# A two-helix minibinder against a ParB/Sulfiredoxin domain

The target is a ParB/Sulfiredoxin domain-containing protein from Thermoprotei, and the sequence used here may be just one domain of it.

Target sequence: MESHLYNTNLLPLLIHIFGRDSVYRDLDPKKLQLRTCIVDSSLLLPHEGVEKSRLELLIKVIERSGYVKHPITVDARTFIILDGHHRFKALEELGIKYVPVFFVDYVEEYVDVKPFRKDIHVSKYSVISKVYIEKGVYPPRTTRHIFSGILLPTSYIQLETLRELNGKSSPLLKIPSIICPTENSTSRRTS

Starting binder, 64 residues: MTKEEKKEAAGEAFRKGLKPLFKQANDLSFRPGTKEDKKEWNETFQKMIAVKQKFDRAMRRIEA

The two are predicted to dock like this:
């Protein structure tokens, strides 16, 4: 893996420009990375739009199967969705408030972003700028995130389980915004 | 303006100042990382810090 200009400089940029190394001070990105958690979807920030036809098909697939096969991949520092925009939007359309998330640490060398087409220049800087500076999203199929040496998990979480969490989110029954298992995950593999 | 409206305006000015600098950082990330490239990165970063310091002063004034 290339020890690159942008990978080595991202953490100082977050600290000095945004005032902290992560958006949520109570969360430790080093402890969150490579864990699958259930997360309040309102905390997540997309960086790409979705294709309507793929979205409509995915909604039908999730409803008919009754489960969510893959968690949404999210950066633990910025809460930007790195992969799974269609799953995020599909769950939103289905009224699901708490979604399965696989956390990674965007400052680490095991996360890369490449342009979907070679005539587009994207980097971790441009993704952060699009979301936090421009307050927008790219068109679909603009970026491709790569996770080197990481076995991306499957969750197979039941849609009904997620719907039950909606009911517990009332003002009278407060639940945490992020629910993570206390045990080590099998998603972390030696690379 | 309300305190919240002043904060929103300060945030918008902050983002406006940072936008070209993030574009420059993005462009630099595609370079080979020579001594000159690292120097340009550091200069871009120092400009970002200056924009942040301006924002921090504005926020302190609003909170006062």

The site joins two helical stretches of the target. One supplies Pro12, Leu13, His16, Ile17 and Phe18, and the other Tyr125, Ser129, Ile133 and Glu134. The target's loop from His121 to Ser123 borders this largely hydrophobic surface, and both binder helices lie against the site.

All structures and binding effects described here are computational predictions, with no experimental measurements behind them. Each mutant is built on the best design so far, called the template, and compared with it. Substitutions always refer to the binder.

## Around the target's Ile133 and Ile17

The first mutant, Arg15Met, ranks far worse than the starting template. Arg15, on the binder's first helix, rests against the target's Ile133 and Lys135, despite sharing the lysine's positive charge. Methionine removes that charge and keeps a long side chain, yet the binder no longer has a reliable placement. Arginine apparently offers something that outweighs any repulsion.

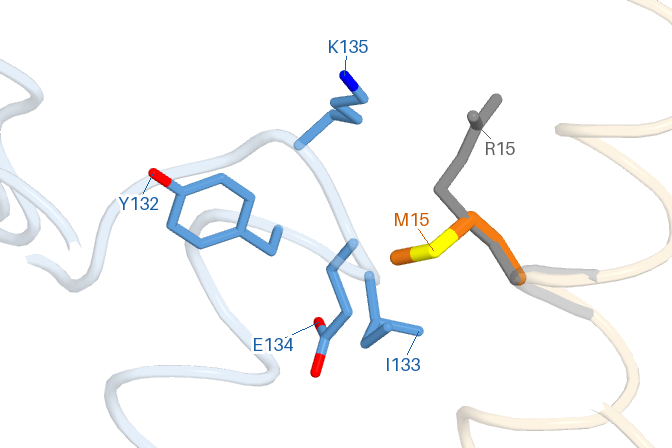
Arg15Met overlaid on the template's pose near target Ile133 and Lys135, with the old side chain gray, the new one orange and target residues blue. Only one of the repeated predictions is pictured each time, with dashes for its possible hydrogen bonds; only those that persist from model to model count as bonds in the text.

With Lys52Ser, predicted binding is sharply reduced. Lys52, on the second helix, lies against the target's Ile17, where the carbon portion of a lysine can serve as a hydrophobic partner. Serine is probably too short to do the same, and the modelled arrangement of the complex becomes uncertain.

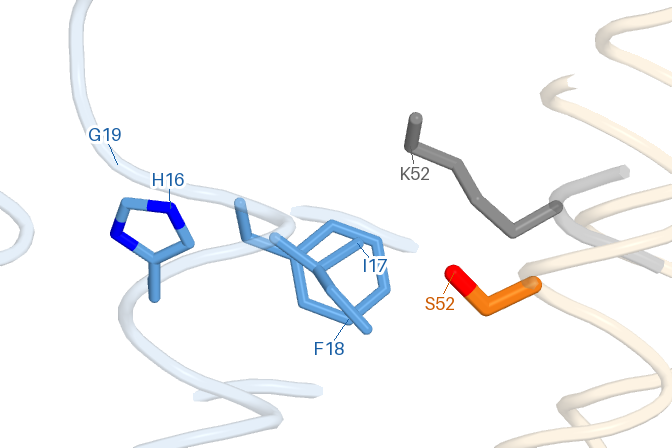
Lys52Ser beside target His16, Ile17, Phe18 and Gly19.

Arg15Ala is predicted to bind much worse. Alanine has only a methyl group to offer where arginine reaches the target's Ile133 and Lys135, and no dependable binding mode emerges. Taken with methionine, this suggests that removing the charge is no help, whether the replacement is long or short.

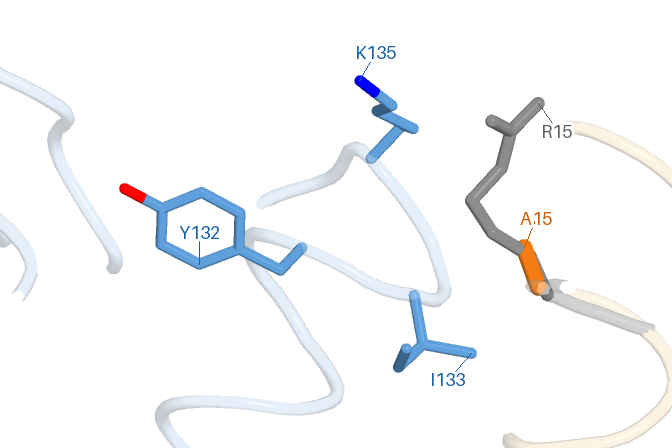
Arg15Ala overlaid on the template's pose, with target Tyr132, Ile133 and Lys135.

## Along the hydrophobic face

The double mutant Phe14Tyr with Ala25Val ranks far below the template. On the binder's first helix, Phe14 only grazes the target's Ile17, while Ala25 meets its Tyr125. The substitutions add a hydroxyl at one position and a branched side chain, less suited to helices, at the other. The binder's position becomes doubtful, and either change or both could be responsible.

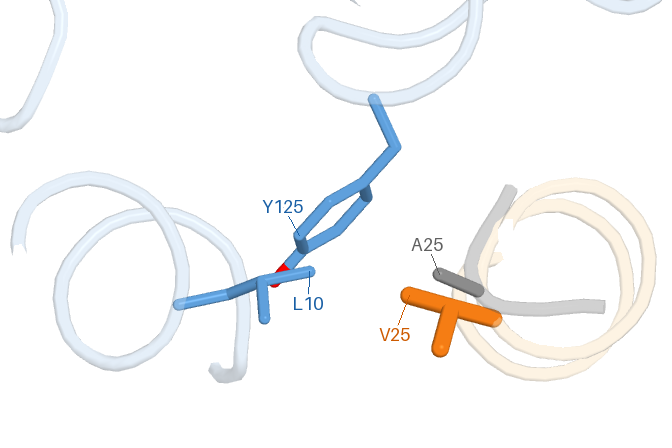
Ala25Val near target Leu10 and Tyr125.

Combining Phe45His with Lys52Ser is predicted to destabilize the complex severely. The binder's Phe45, on the second helix, covers the target's Pro12, Leu13 and His16, and a smaller, more polar ring would seem a poorer partner for them. However, Lys52Ser alone already leaves the pose unresolved, so the same result here says little about histidine.

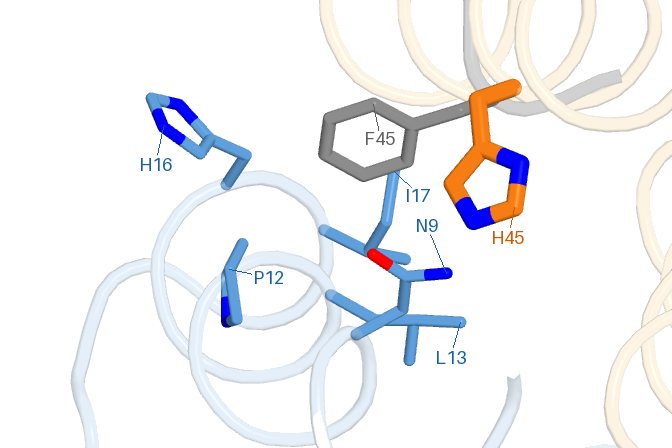
Phe45His overlaid on the template's pose, with target Pro12, Leu13, His16 and Ile17.

Gln24Lys ranks better and becomes the new template. Neither glutamine nor lysine at this first-helix position keeps a steady contact with the target, so the contacts do not explain the gain. An effect on the binder's own helix or surface charge is possible.

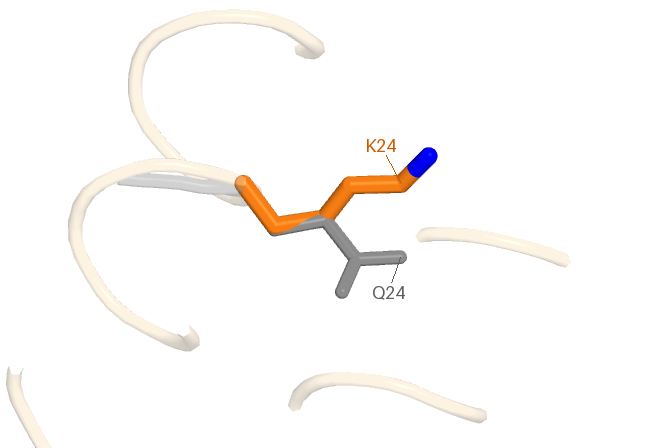
Gln24Lys, with no target residue close enough to be drawn.

A mutant carrying Phe22Tyr and Leu28Gly is predicted to bind far worse. The binder's Phe22 sits centrally among the target's Leu13, Phe18, Tyr125, Ser129 and Ile133, whereas Leu28 has no persistent partner on the target. A hydroxyl may be hard to bury, and glycine tends to loosen a helix. This mutant, which finds no clear docking position, cannot separate those possibilities.

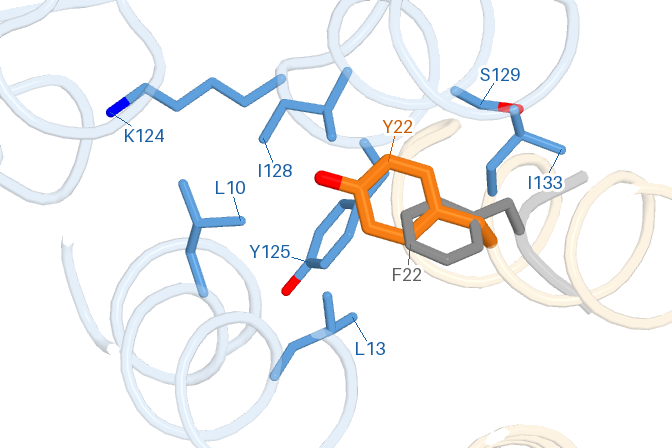
Phe22Tyr overlaid on the template's pose, among target Leu13, Tyr125, Ile128, Ser129 and Ile133.

## The edges of the site

Predicted binding falls steeply with Arg15Gln. In the current template, the binder's Arg15 donates a hydrogen bond to the backbone of the target's Ile133, besides touching that residue and Lys135. Glutamine can also donate hydrogen bonds, but it is shorter and neutral, and it yields no trustworthy pose. The methionine, alanine and glutamine results together suggest a need for arginine's combination of reach and charged, hydrogen-bonding tip.

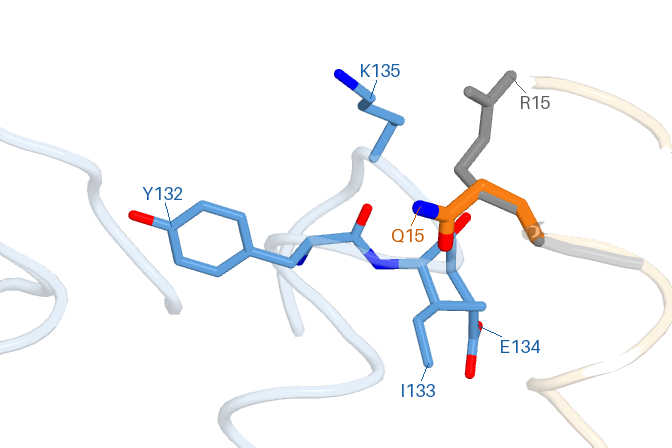
Arg15Gln overlaid on the template's pose, next to target Tyr132, Ile133, Glu134 and Lys135.

Trp41Phe ranks worse than the template. Trp41, on the binder's second helix, touches the target's Asn9 in this design. The smaller phenylalanine keeps that contact and adds Tyr125, but elsewhere the binder's Phe22 loses touch with the target's Phe18. In this setting, a gain at the edge may be paid for by looser packing at the center.

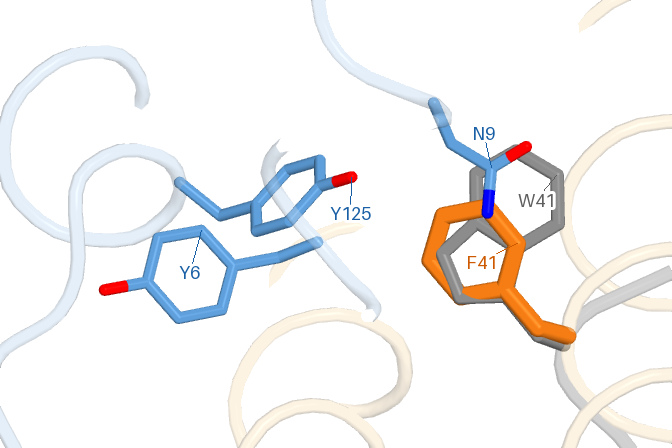
Trp41Phe with target Tyr6, Asn9 and Tyr125.

Asp37Glu is predicted to destabilize the complex greatly. Asp37, on the binder's second helix, has no lasting target contact, and glutamate keeps its charge while adding just one methylene. Even so, the binder can no longer be placed with confidence. The interface contacts offer no explanation, and a role in the binder's own structure is only a guess.

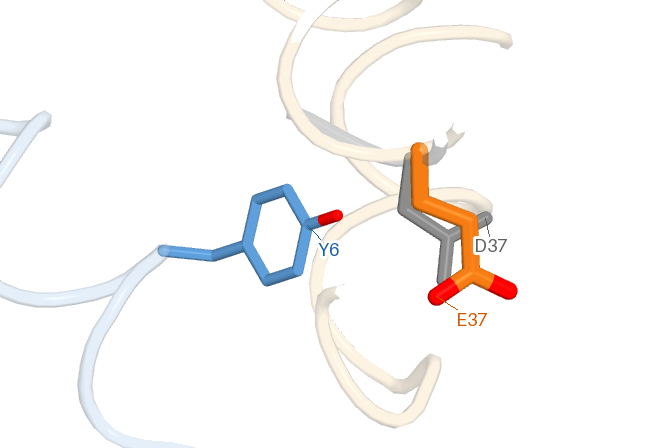
Asp37Glu overlaid on the template's pose, near target Tyr6.

## Beside the target's Phe18 and Tyr125

Lys52Arg improves predicted binding and is carried forward. Where the binder's lysine simply leans on the target's Ile17, arginine forms hydrogen bonds to the backbone of Ile17 and Phe18. Its guanidinium group is well suited to exposed carbonyls near the end of a helix. These bonds plausibly outweigh the loss of a contact between the binder's Ser29 and the target's Tyr6. Serine, lysine and arginine thus fit a preference for a long side chain able to reach this backbone.

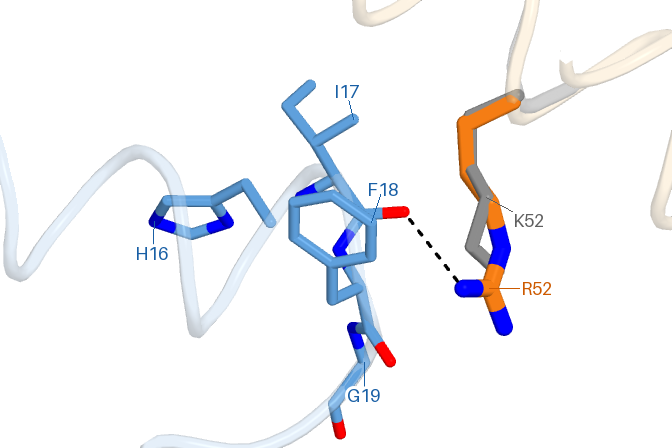
Lys52Arg alongside target His16, Ile17, Phe18 and Gly19.

Ala25Leu is predicted to bind better, and it too joins the template. The binder's alanine makes only glancing contact with the target's Tyr125, while leucine settles against it, although the binder's Ser29 loses its own contact with that tyrosine. Leucine probably fills spare room beside the ring while suiting the helix. Valine was tested here only alongside Phe14Tyr, so the two cannot be compared directly.

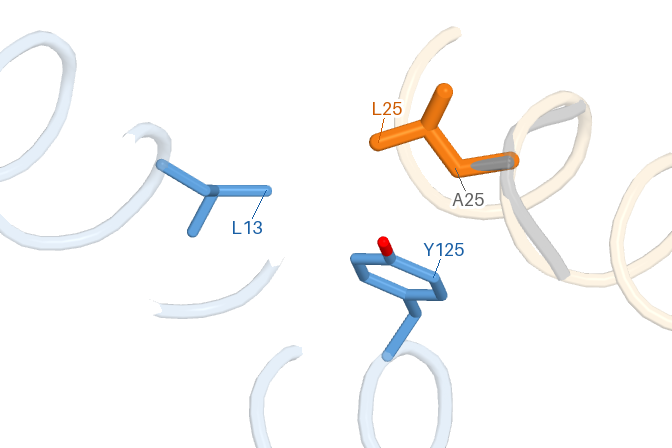
Ala25Leu with target Leu13 and Tyr125.

## The target's His121 to Ser123 loop

Together, Phe30Tyr and Trp41Phe are predicted to stabilize the complex, and both enter the template. At the end of the binder's first helix, Tyr30 keeps phenylalanine's contacts with the target's His121 and Val122 and adds a hydrogen bond to the Val122 backbone. Binder position 41 trades the target's Tyr6 and Asn9 for Tyr125. The binder's Asn26 also comes against the target's His121 and Val122, and the backbone of binder Leu28 gains a hydrogen bond to target Tyr6.

Since Trp41Phe alone ranks worse on an earlier template, it is tempting to credit the tyrosine. But Phe30Tyr is never tested alone and the background has changed, so the gain belongs to the pair.

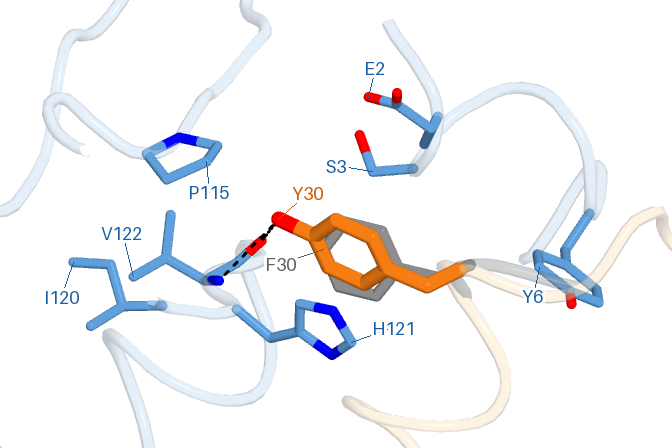
Phe30Tyr near target Tyr6, Pro115, Ile120, His121 and Val122.

## The center of the site and its rim

On its own, Phe22Tyr ranks far worse. The binder's Phe22 is now enclosed by the target's Leu13, Phe18, Tyr125, Ile128, Ser129 and Ile133, and with tyrosine no convincing complex is found. The hydroxyl alone is therefore enough to upset the prediction, without Leu28Gly. It probably lacks room or a hydrogen-bonding partner in this pocket, in contrast to position 30, where the target's backbone is available.

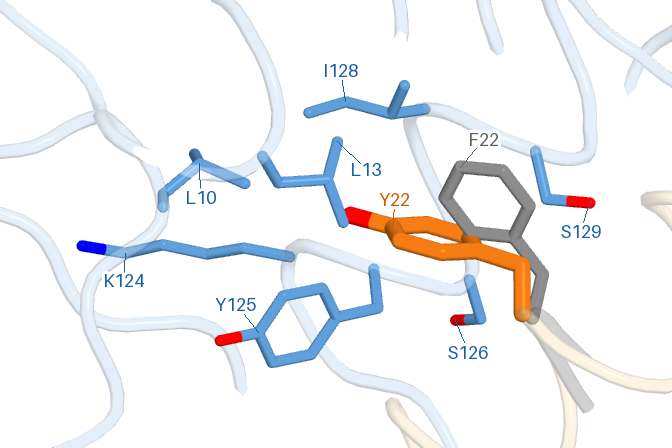
Phe22Tyr overlaid on the template's pose, surrounded by target Leu13, Tyr125, Ile128 and Ser129.

Met48Leu brings a large reduction in predicted binding. Met48, on the binder's second helix, spans the target's Leu13 and Ile17, while leucine reaches only Leu13. The binder's Phe45 also loses target Ile17, and Arg52 loses its hydrogen bond to the backbone of target Phe18. Methionine's longer, unbranched chain seems to let this whole stretch of helix seat properly, which hydrophobicity alone does not ensure.

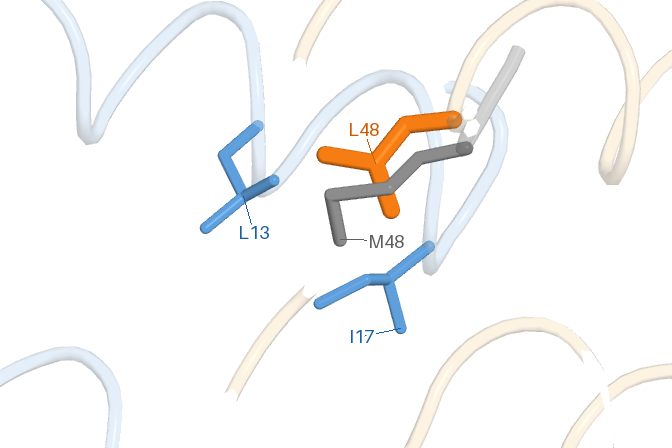
Met48Leu with target Leu13 and Ile17.

The Lys19Tyr mutant is predicted to bind much worse than the template. Lys19, on the binder's first helix, lies against the target's Glu134, where a flexible, positive side chain suits an acidic neighbor. Tyrosine puts a rigid, neutral ring there, and the binding mode becomes uncertain. The lost charge, the added bulk or both may matter.

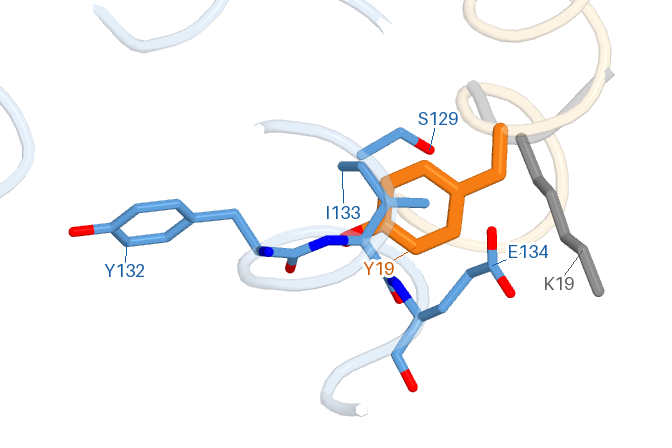
Lys19Tyr overlaid on the template's pose, by target Ser129, Tyr132, Ile133 and Glu134.

Gly33Ala ranks worse, leaving the template as it is. Gly33, in the loop between the binder's helices, just brushes the target's Tyr6. Alanine instead touches the target's Leu5, as does the binder's Phe41. Meanwhile, binder Asn26 loses target His121, and the Leu28 backbone loses its hydrogen bond to Tyr6. The added methyl may reshape the turn enough to disturb contacts worth more than the new ones.

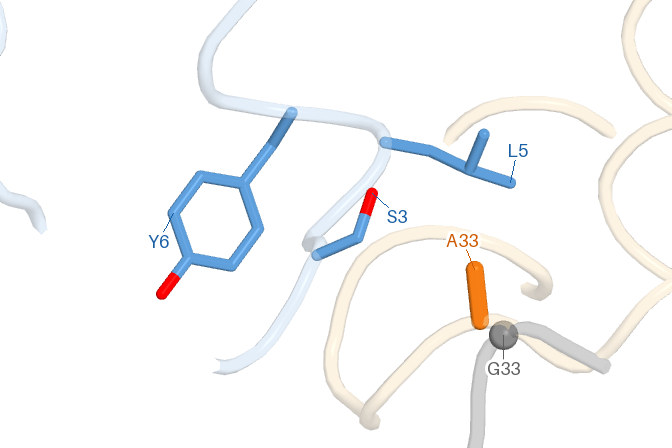
Gly33Ala near target Ser3, Leu5 and Tyr6.

## The interface as a whole

The best design carries Gln24Lys, Ala25Leu, Phe30Tyr, Trp41Phe and Lys52Arg. It ranks far better than the starting binder, and its interface is predicted with confidence.

Final sequence: MTKEEKKEAAGEAFRKGLKPLFKKLNDLSYRPGTKEDKKEFNETFQKMIAVRQKFDRAMRRIEA

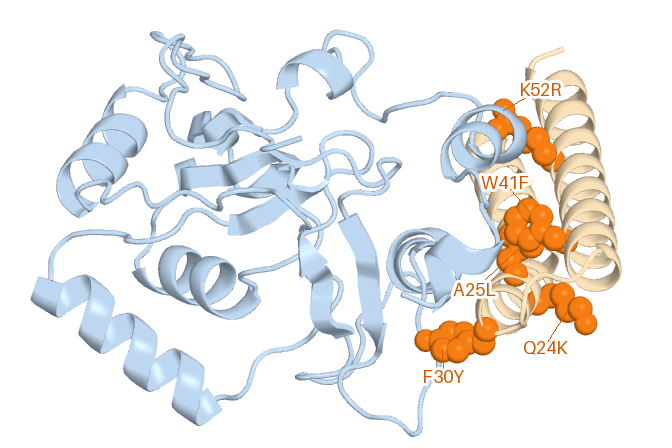
The final complex, with the target pale blue, the binder pale orange and side chains that differ from the start as orange spheres.

The predictions favor a closely fitted hydrophobic center. On the binder, that means Phe22 in the pocket between the target's helices, flexible Met48 across the target's Leu13 and Ile17, and Leu25 against its Tyr125. The binder's Phe14, Leu18 and Phe45 extend this surface, though none is tested alone.

Around that center, the predictions favor long, basic side chains and hydrogen bonds to the target's backbone. Binder Arg15 lies by target Ile133, Lys19 by Glu134, and Arg52 by Ile17 and Phe18. The binder's Asn26, never substituted, and Tyr30 hold the target's His121 to Ser123 loop, with Tyr30 supported only in combination with Phe41. Lys24 is favored without any steady contact.

The changes to avoid, by these predictions, are a hydroxyl on the ring at binder position 22, leucine at 48, and uncharged replacements at 15, 19 or 52. Gly33 and Asp37 are also best retained, since even small substitutions there rank worse despite little or no direct contact with the target.